Designing a nanobody against a Limosilactobacillus HxlR-type protein

The target is an HTH hxlR-type domain-containing protein from Limosilactobacillus. The site of interest combines helix, strand and loop residues and includes a cluster of aspartates.

Target sequence: MTEKKDECGVKYTLDVLEDRWQPRIIFWLGFRPFTIEELHQLLPDLTDVALNEEITSLQKLRIVNPVVDEENKYSLTDDGNDLRNMVLIMSVWGRQQMDDSANRVSTQIIEPEKDASMSELIKYNEKLNEYM

Starting binder, a nanobody of 124 residues: QVQLVESGGGLVQPGGSLRLSCAASGFSFDIYTMNWVRQPPGKGLEWVSAISRSGKRIYYADSVEGRFTIIRDNDKKMVYLQMTSLKTEDTAVYYCARVYGFYNPGDTSYIVPEGQGTQVTVSS

Predicted structure:
């Protein structure tokens, strides 16, 4: 991490989000709490070791906390929820800038149903890839 | 197994005070934003207040700001609503409710009461 006292707040935030996988982990952990196993199913390009390293990094940043009395299950902190909202806004704004103006669709990211199964959430990733 | 039990309501004169309590069990209380919502007679749900999981972020509806205070105690799994300067328009059944993840404060579309509520009646 860059030395914090000489860094502006925007640069600090961009440094946190620079990692390829952290915006997606933050997205999912704001949808509901997940175990590491479940997160791996949602992020199949990461090994379990790499995913654990990402989670450890987010814990050090106070973005993610383990859920009390549940093994390998994680949730966002209040700061993590704030960061997730910023990621969602950045994702939509960025997509709109990248799309051809004639076919641009002004949207927000439509999240899965709260009771969606893991197979439904895995399929939802195809839609999420349009934004992240 | 999830339970939210509201209590502390009653009959009070305008200008009076009440403190509502909400006892939570059966879920990981400390990862949820907690809300108070109310249902006035013959009307739909109206959002009152919210408090984030850590308590760092607190929100009030314009109609109650300055008169109501929301408090949570994660160790005891309790949420409170301290009400002062009560008005007749505060008459309602009050519910506490939990929300996980992103939400817009004040938007009741994400809020489903899970308890019986507690009746607050403000009347001369």
């Amino acid at each position: 991490m860059t030395e914090k006292k000489d860094e502006c707040g925007v640069k600090y935030t961009l440094d946190v989000l620079e990692d390829r996988w952290q915006p997606r982990i933050i997205f999912w952990l704001g949808f509901r709490p997940f175990t590491i196993e479940e997160l791996h199913q949602l992020l199949p390009d990461l090994t379990d070791v790499a995913l654990n390293e990402e989670i450890t990094s987010l814990q050090k940043l106070r973005i993610v906390n383990p859920v009390v009395d549940e093994e390998n299950k994680y949730s966002l902190t209040d700061d993590g929820n704030d960061l997730r909202n910023m990621v969602l806004i950045m994702s939509v704004w960025g997509r709109q800038q990248m799309d051809d103006s004639a076919n641009r669709v002004s949207t927000q990211i439509i999240e899965p149903e709260k009771d969606a199964s893991m197979s439904e959430l895995i399929k939802y990733n195809e839609k999420l890839n349009e934004y992240m | 197994q999830v339970q939210l039990v509201e209590s502390g309501g009653g009959l009070v004169q305008p200008g009076g005070s009440l403190r509502l309590s909400c006892a939570a069990s059966g879920f990981s209380f400390d990862i949820y934003t907690m809300n108070w919502v109310r249902q006035p007679p013959g009307k739909g749900l109206e959002w009152v207040s919210a408090i984030s999981r850590s308590g760092k972020r607190i929100y009030y509806a314009d109609s109650v700001e300055g008169r109501f205070t929301i408090i949570r105690d994660n160790d005891k799994k309790m949420v409170y609503l301290q009400m002062t300067s009560l008005k007749t328009e505060d008459t309602a059944v009050y519910y506490c409710a939990r929300v996980y993840g992103f939400y817009n404060p004040g938007d009741t579309s994400y809020i489903v009461p899970e308890g019986q509520g507690t009746q607050v009646t403000v009347s001369s």

Residues are numbered sequentially along each chain, not by an antibody scheme. Every structure and binding outcome here is computed, and nothing is measured.

On the target, L29, G30, F31, D78, D79, N81, D82 and N85 lie in helices, S75 and L76 in a strand, and R32, P33, V67, V68, E70 and T77 in loops. In the starting model, the binder's CDR1 meets target E70 and S75 through S28 and I31. In CDR2, binder S52, R53, S54 and R57 gather around target D78 and its neighbours. In CDR3, binder Y100 lies along target L29 to P33, and binder F102 rests against target N85. Each step alters the running best, which begins as this design.

Is the binder predicted to bind the target better with S54W? Prediction: No, far worse. Binder S54 hydrogen bonds to target D78 through both its backbone and its hydroxyl. With tryptophan there, the model finds no reliable placement for the binder. The large ring probably cannot fit where a small polar group sits against the carboxylate. The starting design stays.

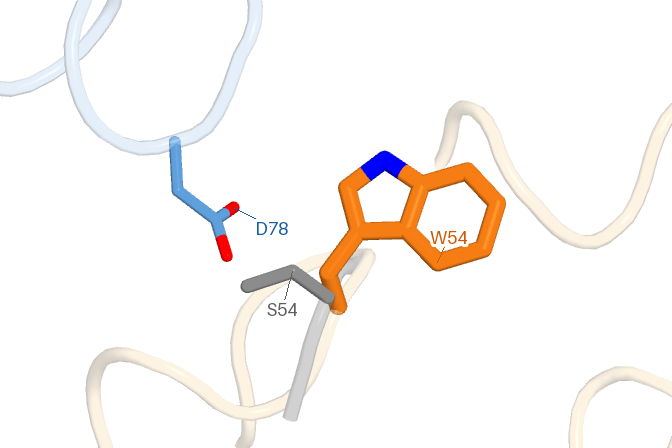
S54W beside target D78, with the old side chain in gray, the new one in orange and the target in blue. Here and below, any dashes link polar atoms that lie close in one sampled model; the description keeps to bonds found in a majority of the models.

What's the predicted binding outcome of Y110E? Prediction: An improvement. Binder Y110, in CDR3, has no lasting contact with the target, and the glutamate only grazes target K114. The opposite charges are compatible, but so faint a contact does not explain the gain. Y110E is carried forward in the new running best.

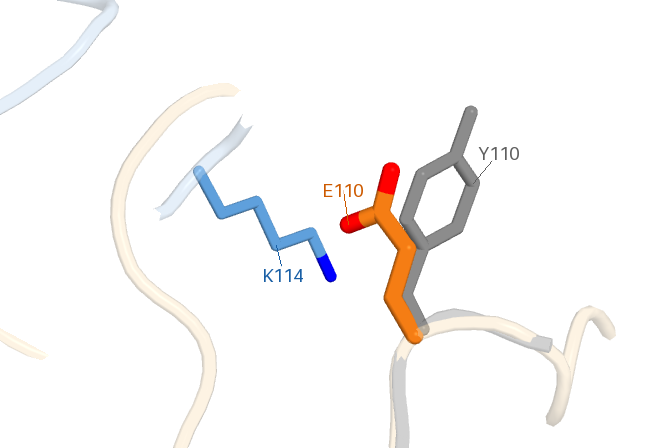
Y110E, shown with target K114.

Where does the R53K+F102W variant stand relative to the running best in modelled binding? Prediction: Behind it. Lysine at binder position 53 keeps the hydrogen bond to the backbone of target L76 and the contacts with D78, but loses arginine's hydrogen bond to S75 and its packing against T77. Binder F102 lies against target N81 and N85, whereas the tryptophan makes no consistent contact. Either loss could be responsible, and neither change is kept.

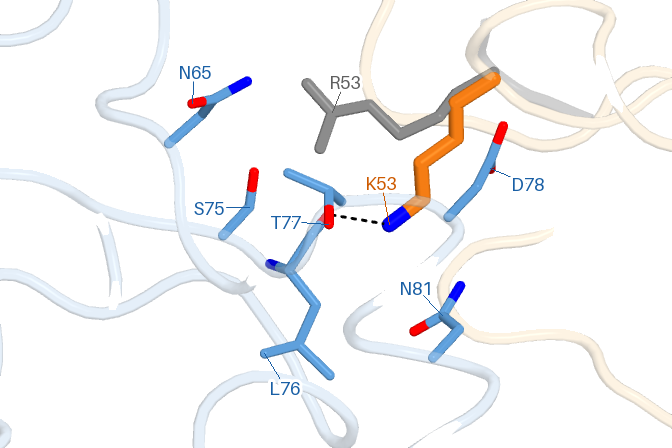
R53K, with target N65, S75 to D78 and N81.

What's T108I+E110Y likely to do to predicted binding? Prediction: Likely diminish it. Binder position 108 has no stable contact as either threonine or isoleucine, and restoring tyrosine at 110 removes the glancing contact with target K114. Binder R53 gains a salt bridge to target D78, yet the design still falls back. Undoing the earlier improvement is a plausible cause, though T108I may contribute. Both changes are dropped.

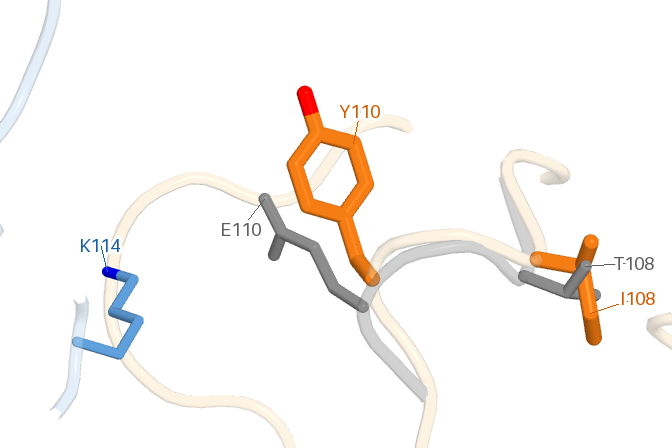
T108I+E110Y, shown with target K114.

Is Y100F a neutral change as far as predicted binding goes? Prediction: No, it's strongly detrimental. Binder Y100 packs against target L29 to P33 and S75, and hydrogen bonds to the backbone of L29. Phenylalanine keeps the ring and lacks only the hydroxyl, yet the complex can no longer be modelled with confidence. This suggests that the hydroxyl's bond fixes the ring in place. Y100 stays.

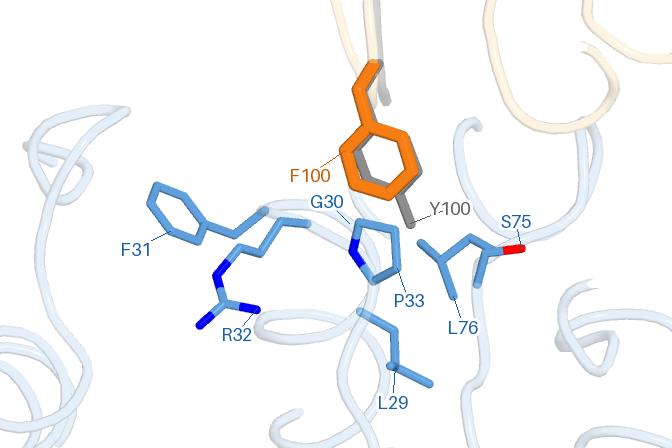
Y100F laid onto the earlier design's pose, with target L29 to P33, S75 and L76.

Is the binder expected to bind better with R53L+G101T? Prediction: No, far worse. Binder R53 hydrogen bonds to target S75 and the backbone of L76, which a leucine side chain cannot do. Binder G101 just brushes target G30 and N81, and threonine may crowd that spot or restrict the loop's shape. The variant has no dependable pose, and the two effects cannot be separated. The running best is unchanged.

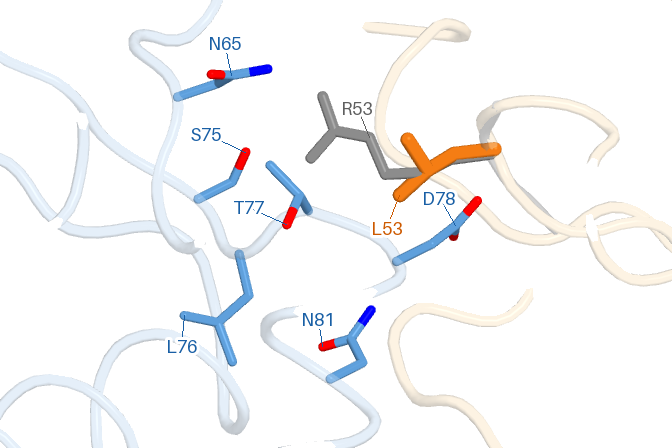
R53L laid onto the earlier design's pose, with target N65, S75 to D78 and N81.

What's the computed binding outcome of D30R+G55V? Prediction: A large reduction. Binder D30 only skims target V68, and binder G55 only skims target D78, but the variant fails to settle convincingly on the target. Such light contacts say little about why. Glycine allows backbone angles that valine disfavors, so the CDR2 turn may be distorted, though the charge reversal at position 30 could also matter. Neither change is kept.

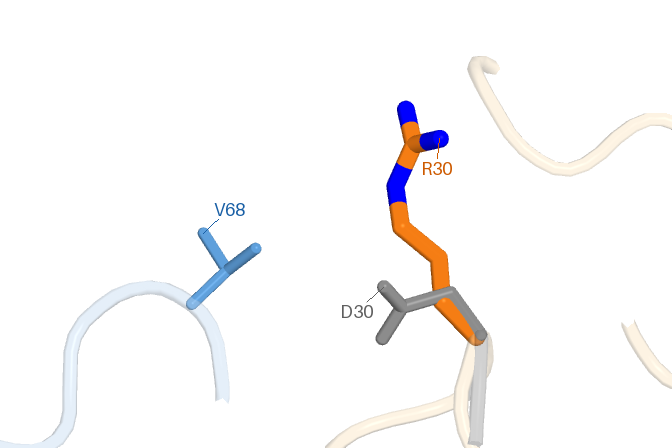
D30R, shown with target V68.

Where does F102Y stand relative to the running best in predicted binding? Prediction: About level with it. Binder F102 lies against target N81 and N85, and tyrosine keeps that packing while extending it to D82. This polar helix surface seems to accept the added hydroxyl without clearly rewarding it. The running best keeps F102.

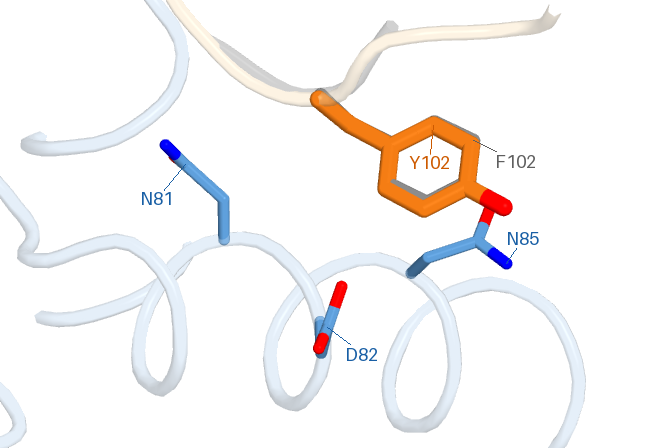
F102Y, with target N81, D82 and N85.

What's E110G likely to do to modelled binding? Prediction: Likely nothing. Glycine gives up the faint contact between binder E110 and target K114 at no evident cost. The earlier gain at this position may therefore owe more to removing tyrosine than to adding a negative charge. E110 remains.

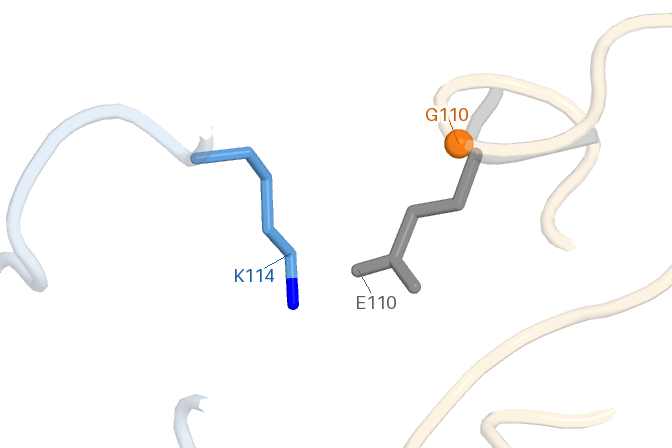
E110G, shown with target K114.

Is R57Q a neutral change for predicted binding? Prediction: No, it's detrimental. Binder R57 forms salt bridges with target D79 and D82, while glutamine manages only a hydrogen bond to D82. The neighbouring binder K56 also loses the salt bridge it makes with target D79 in the running best. This acidic patch appears to prefer a positive charge to a neutral polar group, and R57 stays.

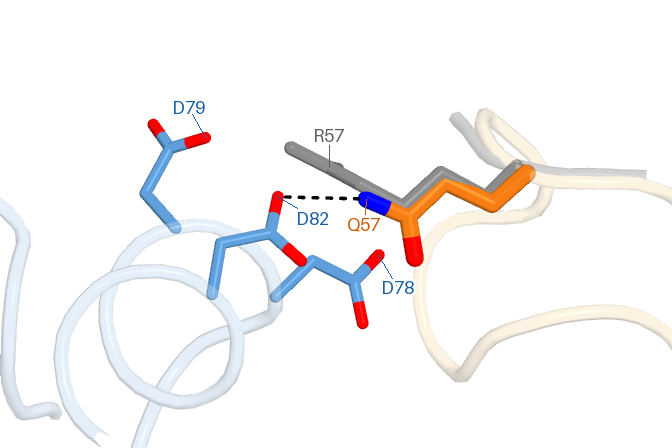
R57Q, with target D78, D79 and D82.

Does the binder bind better in the model with D30G+S54G? Prediction: No, far worse. Binder D30 has only its marginal contact with target V68 to lose, while S54G removes a hydroxyl that bonds to target D78. No trustworthy pose emerges. Losing that hydroxyl would account for both this result and S54W, but the new glycines could also loosen their loops, and D30G cannot be ruled out. Both changes are discarded.

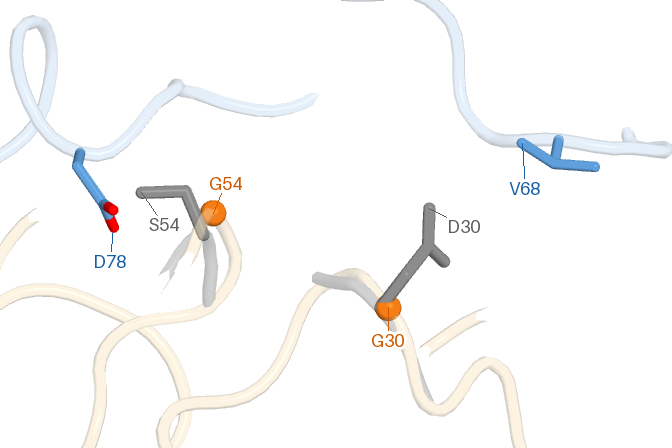
D30G+S54G, with target V68 and D78.

What's the predicted binding outcome of R53S+F102Y? Prediction: An improvement. Serine at binder position 53 trades arginine's spread of contacts along target S75 to D78 for a hydrogen bond to D78. Binder Y102 again adds target D82 to the packing against N81 and N85. Nearby, binder R57 gains a salt bridge to target D78, while binder K56 loses its bridge to target D79.

Since F102Y alone is about neutral, the gain probably comes from R53S or from the pairing. A smaller polar residue may let CDR2 sit more comfortably around target D78, even though it reaches less of the surface. Both changes enter the running best.

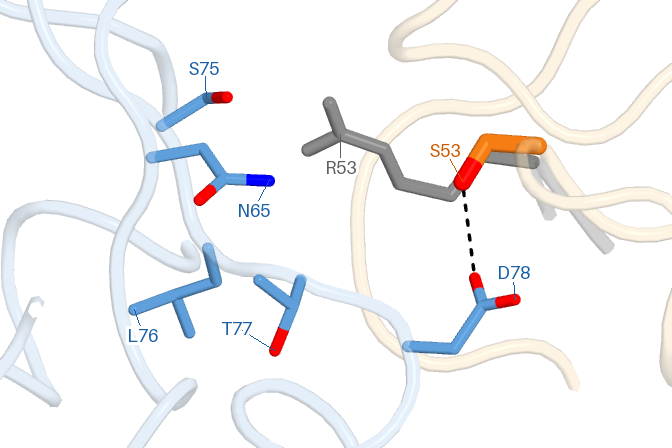
R53S, with target N65 and S75 to D78.

Where does Y100Q stand relative to the running best in computed binding? Prediction: Far behind it. Binder Y100 now hydrogen bonds to the backbones of target L29 and L76, while lying against G30 to P33 and S75. With glutamine, the binder's placement becomes uncertain. An amide can form hydrogen bonds, but it presumably lacks the reach and broad, flat surface needed here. The change is not kept.

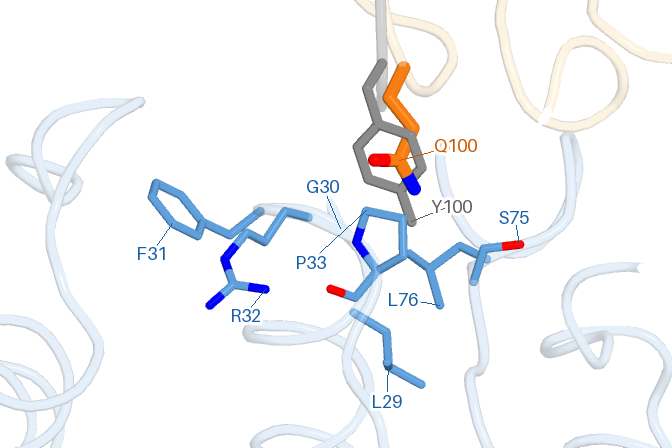
Y100Q laid onto the earlier design's pose, with target L29 to P33, S75 and L76.

What's Y100F likely to do to predicted binding in this newer running best? Prediction: Likely diminish it greatly. The change removes the hydroxyl that bonds to the backbones of target L29 and L76, and again no convincing complex results. Taken with Y100Q, this suggests that the position needs the ring and the hydroxyl together. Y100 is retained.

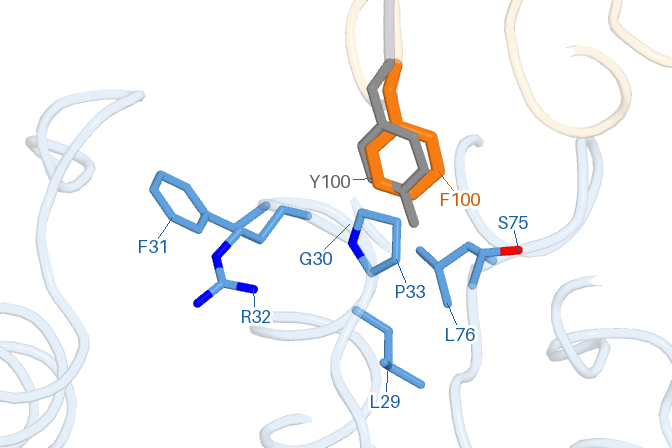
Y100F overlaid on the earlier design's pose, among target L29 to P33, S75 and L76.

Is S53Q a neutral change as far as modelled binding goes? Prediction: No, it's beneficial. Binder S53 bonds only to target D78. Glutamine hydrogen bonds to the backbone of target L76, packs against T77 and D78, and bonds to D78 through its own backbone. Binder K56 regains its salt bridge to target D79, while binder R57 loses its packing and salt bridge with target D78. Glutamine thus recovers much of what arginine does, and may fit better for being shorter and uncharged. The change is carried forward.

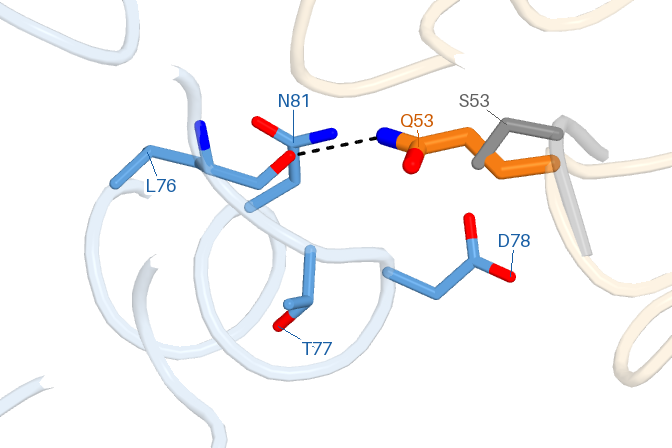
S53Q, with target L76, T77, D78 and N81.

The best design overall differs from the start by R53Q+F102Y+Y110E. It is predicted to bind far better than the starting design, with moderate confidence in the modelled interface.

Final sequence: QVQLVESGGGLVQPGGSLRLSCAASGFSFDIYTMNWVRQPPGKGLEWVSAISQSGKRIYYADSVEGRFTIIRDNDKKMVYLQMTSLKTEDTAVYYCARVYGYYNPGDTSEIVPEGQGTQVTVSS

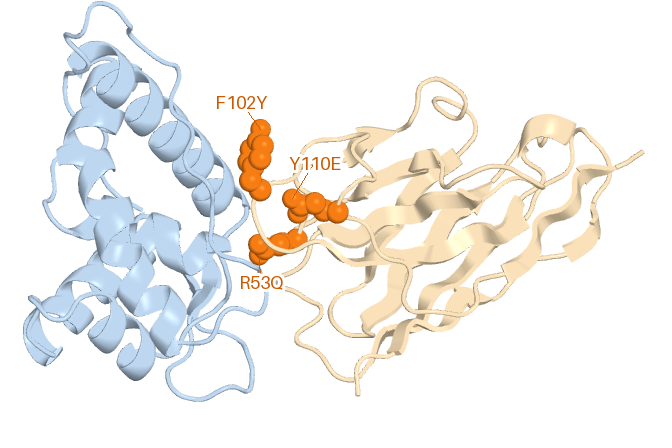
The whole final complex, with the target in pale blue, the binder in pale orange and the side chains that differ from the start as orange spheres.

The predictions favor a binder anchored by tyrosine at position 100, with its ring against target L29 to P33 and S75 and its hydroxyl bonded to the target backbone. Around target D78 they favor a polar CDR2, with serines at 52 and 54 and glutamine as the best residue tried at 53. Positive side chains suit the adjoining acidic patch, where binder R57 pairs with target D79 and D82, and binder K56 with D79. At binder position 102, phenylalanine and tyrosine both suit the helix surface at target N81 and N85. At 110, glutamate or glycine appears preferable to tyrosine, for reasons the contacts leave open. Binder S28 and I31 keep their contacts with target E70 and S75, though like S52 and K56 they are never varied.

The predictions argue against phenylalanine or glutamine at binder position 100, a bulky residue at 54 and loss of the charge at 57. They also suggest caution with lysine or leucine at 53, tryptophan at 102, and replacing D30, G55 or G101, whose backbone bonds to target N81 in the final model. Those changes appear only in pairs, so their individual costs remain unknown.